Biochemist: How does a binder grip a surface where greasy side chains sit among charged ones that are costly to pull out of water? Our target is the bacterial UPF0102 protein FP828_01790, and our binder is a nanobody, numbered sequentially along its chain.

Target: MVSEKRISGNLAEDKACSFLEEQGFKIICRNFAVRLGEIDIIAADGEELCFIEVKSSKGGFLPPELKVNKIKQRKIIKTASIYMGKEGKSFNSFRFDVIAFDRGEIRYYRDAFTADI

Starting nanobody: EVQLLESGGGEVQPGGSLRLSCAASGFALRLFAMSWYRQAPGKQREWVSTINTRGSTNYAESVKGRFTISRDNAKNTLYLQMSSLRAEDTAVYYCAALPGTDESPTELNEKDFDYWGQGTLVTVKP

Structural biologist: The structures and binding changes here are all computed, not measured.

Biochemist: In the nanobody's CDR3, G100 grazes target I77 and the C-terminal tail, T101 meets target Q73 and pairs backbones with D116, and E103 brushes target K70. Is G100L, T101S and E103K an improvement?

Structural biologist: Yes, a predicted improvement, and it becomes the baseline. L100 lies against target K70, Q73 and R74, its backbone hydrogen-bonding to R74. S101 rests on target I117, which K103 grazes, and nanobody D102 switches its salt bridge from target K67 to K70. Leucine plausibly covers the hydrocarbon stems of those polar side chains, though no change is isolated.

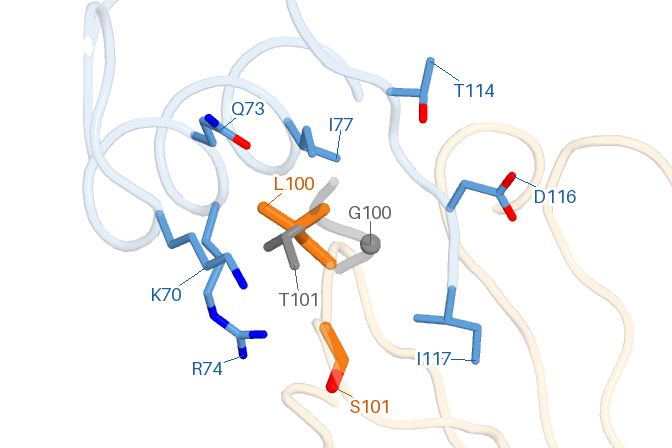
G100L and T101S near target K70, Q73, R74 and I117, with old side chains gray, new ones orange and target residues blue. Throughout, dashed lines are the polar contacts of just the one model drawn; a bond that most other predictions lack is treated as absent in the text.

Biochemist: R30 lies on target M84 and F94 and hydrogen-bonds to the F91 and N92 backbone. P99 contacts target R74, I77 and K78; L108 skims target I117. Which way do R30Q, P99Y and L108F push binding?

Structural biologist: Sharply downward in the prediction, with no reliable pose. Tyrosine may be too bulky against the target helix, but that is a guess.

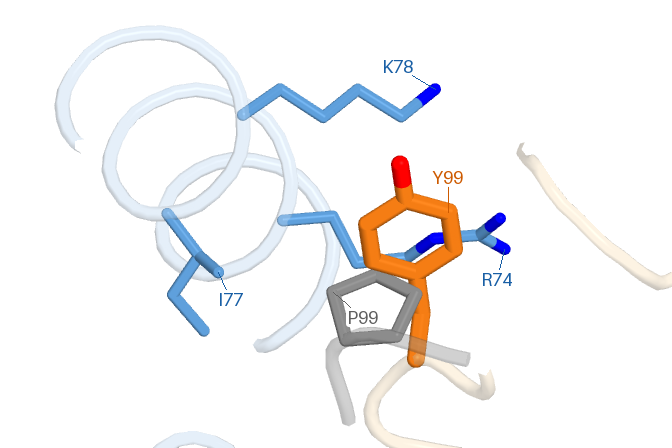
P99Y beside target R74, I77 and K78.

Biochemist: T53, in CDR2, touches target A115 and hydrogen-bonds to its backbone, while D102 pairs with target K70 and K103 grazes target I117. If the baseline acquires T53R, D102Y and K103I, where does binding move?

Structural biologist: Most likely far downward. No convincing complex emerges; crowding at 53 or losing the acid at 102 could contribute.

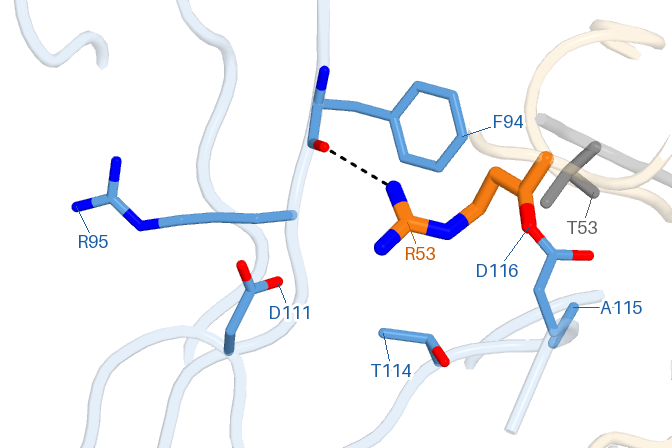
T53R near target F94, A115 and D116.

Biochemist: F27 rests on target S81, T53 on target A115 and L98 on target I117. With F27L, T53N and L98Q, would binding remain the same?

Structural biologist: No, it is predicted to decrease greatly, and the placement is uncertain. Each change reduces nonpolar surface, which may weaken packing.

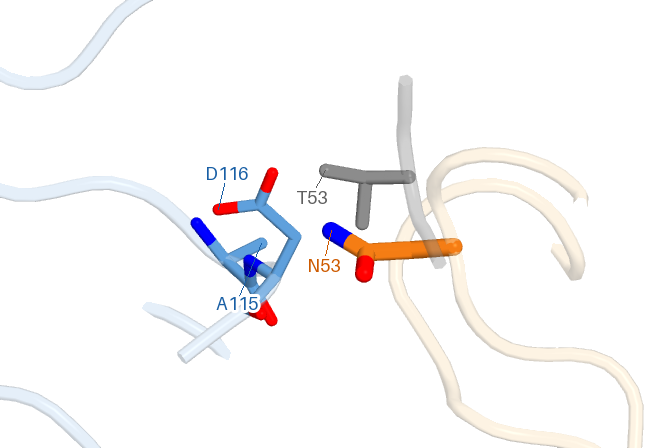
T53N beside target A115 and D116.

Biochemist: In CDR1, A28 pairs backbones with target S81 and touches M84, while L31 nestles among target A80, S81, M84 and F94. Nanobody Y115 leans on target K78. True or false: A28S, L31I and Y115R would favor binding.

Structural biologist: False; modelled binding is much worse, without a trustworthy pose. Arginine might repel target K78, or CDR1 might fit poorly.

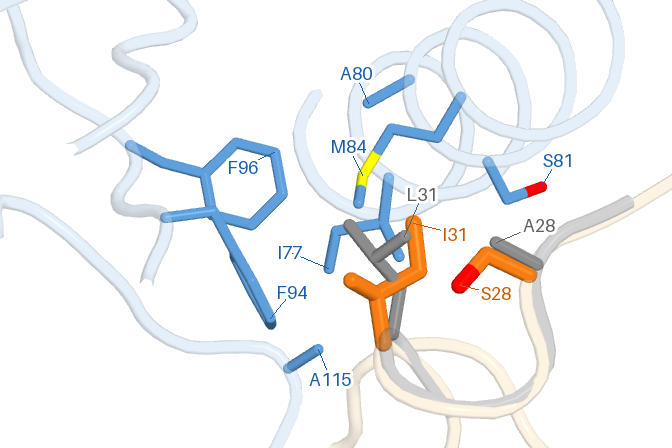
L31I and A28S laid onto the baseline's pose, near target A80, S81, M84 and F94.

Biochemist: N52 hydrogen-bonds to target D116, R30 lies across target M84 and F94, and T53 holds target A115. Does R30S, N52G and T53I improve on the baseline?

Structural biologist: No, it's a predicted step backward. I53 still touches target A115, but S30 and G52 hardly reach their former partners. Lost packing and hydrogen bonds probably share the blame.

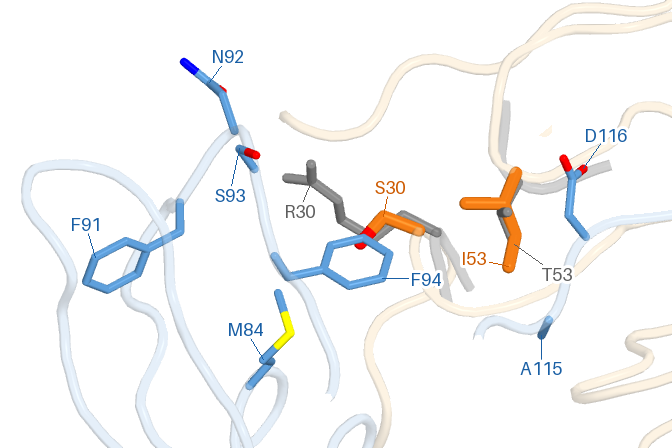
R30S and T53I with target M84, F94 and A115.

Biochemist: L31 sits by target M84 and F94, T53 on target A115 and S101 on target I117. In which direction do L31I, T53V and S101D push binding?

Structural biologist: Downward, as computed. I31 trades target M84 for F96, V53 touches target A115 and D116 without a hydrogen bond, and D101 makes only glancing contact. L100 gains target I77, but perhaps that cannot offset the altered fit elsewhere.

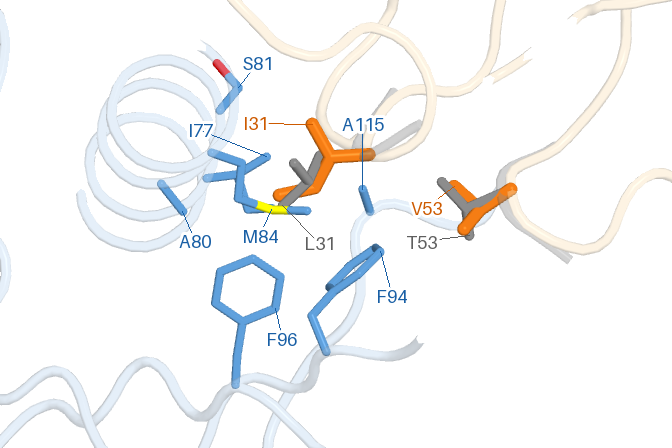
L31I and T53V near target M84, F94, F96 and A115.

Biochemist: P99 presses against target R74, I77 and K78. Suppose the baseline acquires only P99A: where does binding go?

Structural biologist: Upward, the prediction says, making this the new baseline. A99 retains packing only with target I77, so contacts don't explain the gain. Removing proline's ring may let the loop settle better.

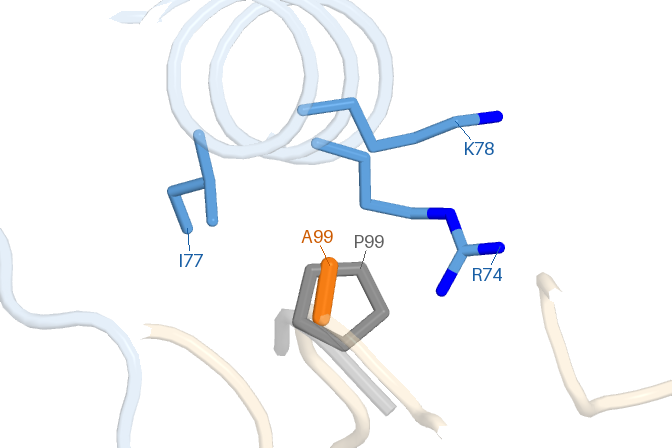
P99A beside target R74, I77 and K78.

Biochemist: T53 now touches target A115 and hydrogen-bonds to D116. If T53V were the only difference, would binding stay the same?

Structural biologist: Yes, predicted binding is about the same, so the baseline keeps threonine. V53 holds target A115 but loses the bonding to D116, and L31 slips off target I77. Valine has nearly threonine's shape, suggesting that the hydroxyl is dispensable.

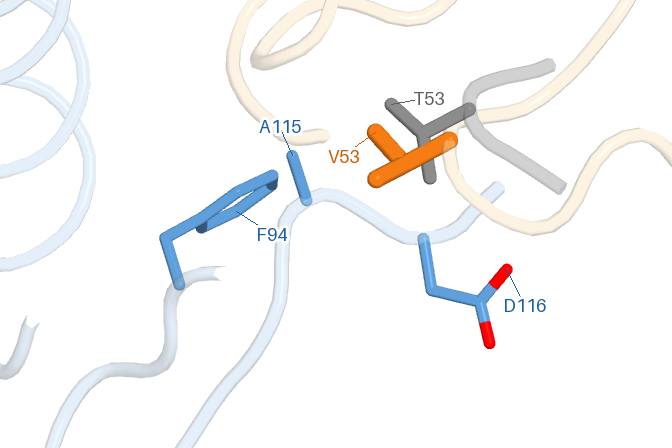
T53V with target F94, A115 and D116.

Biochemist: A28 adjoins target S81 and M84, R54 forms a salt bridge with target D116, and L100 covers target K70, Q73 and R74. True or false: A28N, R54H and L100D would favor binding.

Structural biologist: False; they are predicted to disfavor it heavily, leaving no dependable pose. Despite the positive charges nearby, aspartate may be a poor substitute for leucine's greasy surface.

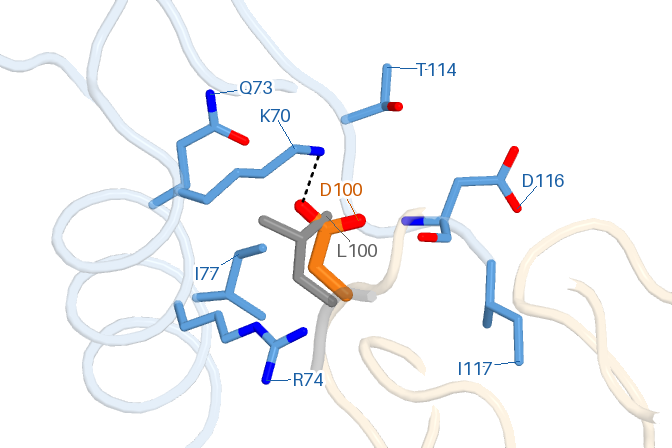
L100D near target K70, Q73, R74 and I77.

Biochemist: L31 contacts target I77, A80, S81, M84 and F94; A33 touches target I117; D102 now just brushes target K70. Is L31I, A33I and D102G an improvement?

Structural biologist: No, a computed step backward. I31 swaps target I77 for F96, I33 moves to target A115, G102 skims target I117, and L98 leaves it. Extra bulk at 33 may displace the target's tail, outweighing new CDR3 contacts.

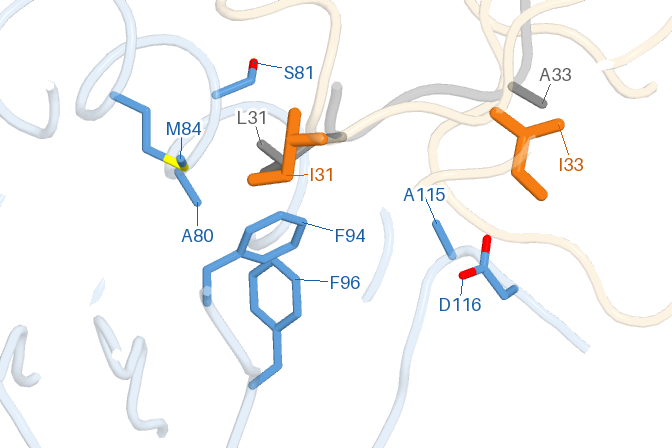
L31I and A33I with target M84, F94, F96 and A115.

Biochemist: Nanobody D114 forms salt bridges with target R74 and K78, A28 sits on target S81 and M84, and D102 grazes target K70. Which way do A28D, D102E and D114A push binding?

Structural biologist: Steeply downward, by prediction. D28 keeps the backbone bond and E102 pairs with target K70, but A114 merely touches target K78. Losing the charge pairing at 114 is a likely cost, as is putting an acid beside target M84.

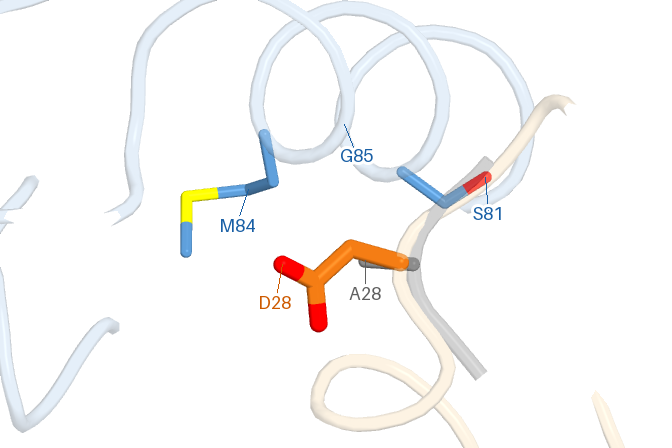
A28D beside target S81, M84 and G85.

Biochemist: F27 covers target S81 and I82, R30 covers target M84 and F94, and S101 skims the target's tail. With F27L, R30K and S101R, where would binding move?

Structural biologist: Far downward is the expectation. L27 scarcely reaches target S81, K30 loses target M84, and R101 only grazes the tail, while A33 and L98 let go of target I117. The smaller CDR1 side chains may cover the helix less well.

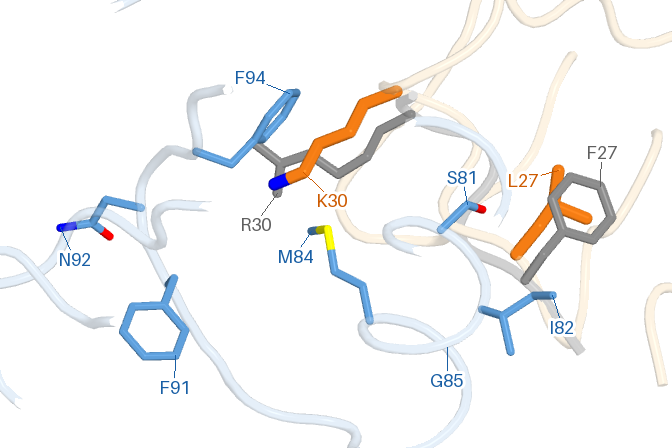
R30K and F27L near target S81, I82, M84 and F94.

Biochemist: A28 lies against target S81 and M84, F32 against target K78 and S81, and Y115 brushes target L36 and K78. Would A28V, F32V and Y115H leave binding unchanged?

Structural biologist: No, modelled binding falls greatly, with no credible placement. Valine could be too large at 28 and too small at 32.

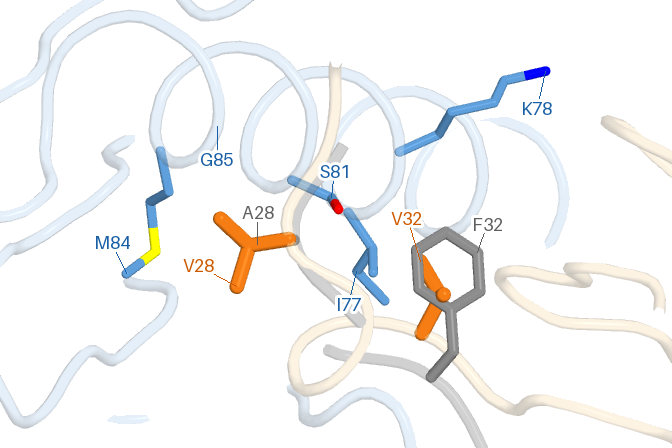
A28V and F32V with target K78, S81 and M84.

Biochemist: N52 skims target D116 and I117, T53 touches target A115 and bonds to D116, and R54 pairs with that same aspartate. True or false: N52T, T53V and R54G would favor binding.

Structural biologist: True, as predicted, and these changes are kept. T52 rests on target I117, V53 on target A115 and D116, and G54's backbone hydrogen-bonds to target D116. L98 loses target I117, but A99 gains a backbone bond to target R74 and L100 reaches target I77. Since T53V alone is neutral, its neighbors probably matter, perhaps fitting the tail closely enough to repay the lost salt bridge.

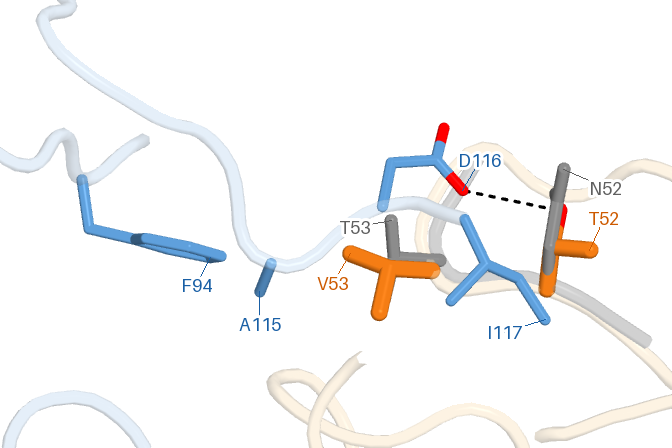
T53V and N52T beside target A115, D116 and I117.

Biochemist: Which design is best overall?

Structural biologist: That one, carrying N52T, T53V, R54G, P99A, G100L, T101S and E103K. Its predicted binding is far better than the start's, with moderate confidence in the interface.

Final nanobody: EVQLLESGGGEVQPGGSLRLSCAASGFALRLFAMSWYRQAPGKQREWVSTITVGGSTNYAESVKGRFTISRDNAKNTLYLQMSSLRAEDTAVYYCAALALSDKSPTELNEKDFDYWGQGTLVTVKP

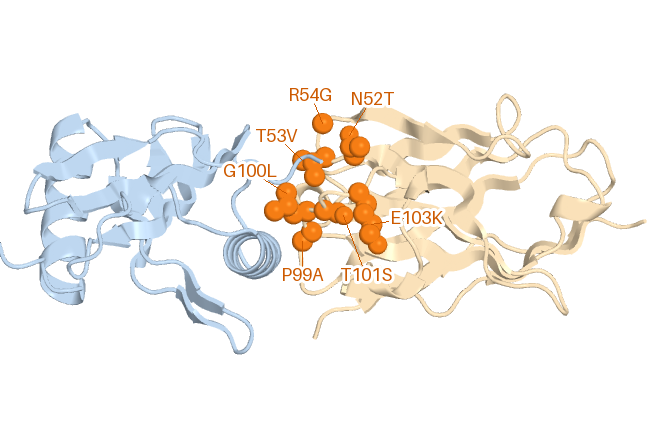
The whole final complex, target pale blue and nanobody pale orange, with side chains that differ from the start as orange spheres.

Biochemist: So what does this target want?

Structural biologist: The predictions favor a largely nonpolar CDR1 face over target S81, M84 and F94: aromatic F27 and F32, small A28, long R30 and leucine at 31. Along target K70 to K78, they favor small A99 and greasy L100, with acids at 102 and 114 to meet the positive charges. Against the target's tail, they favor compact T52, V53 and G54.

They disfavor designs that enlarge 28, shrink the CDR1 aromatics, put isoleucine at 31, add bulk at 53 or 99, make 100 acidic or neutralize 114. Those warnings all come from combined changes, so each remains an inference.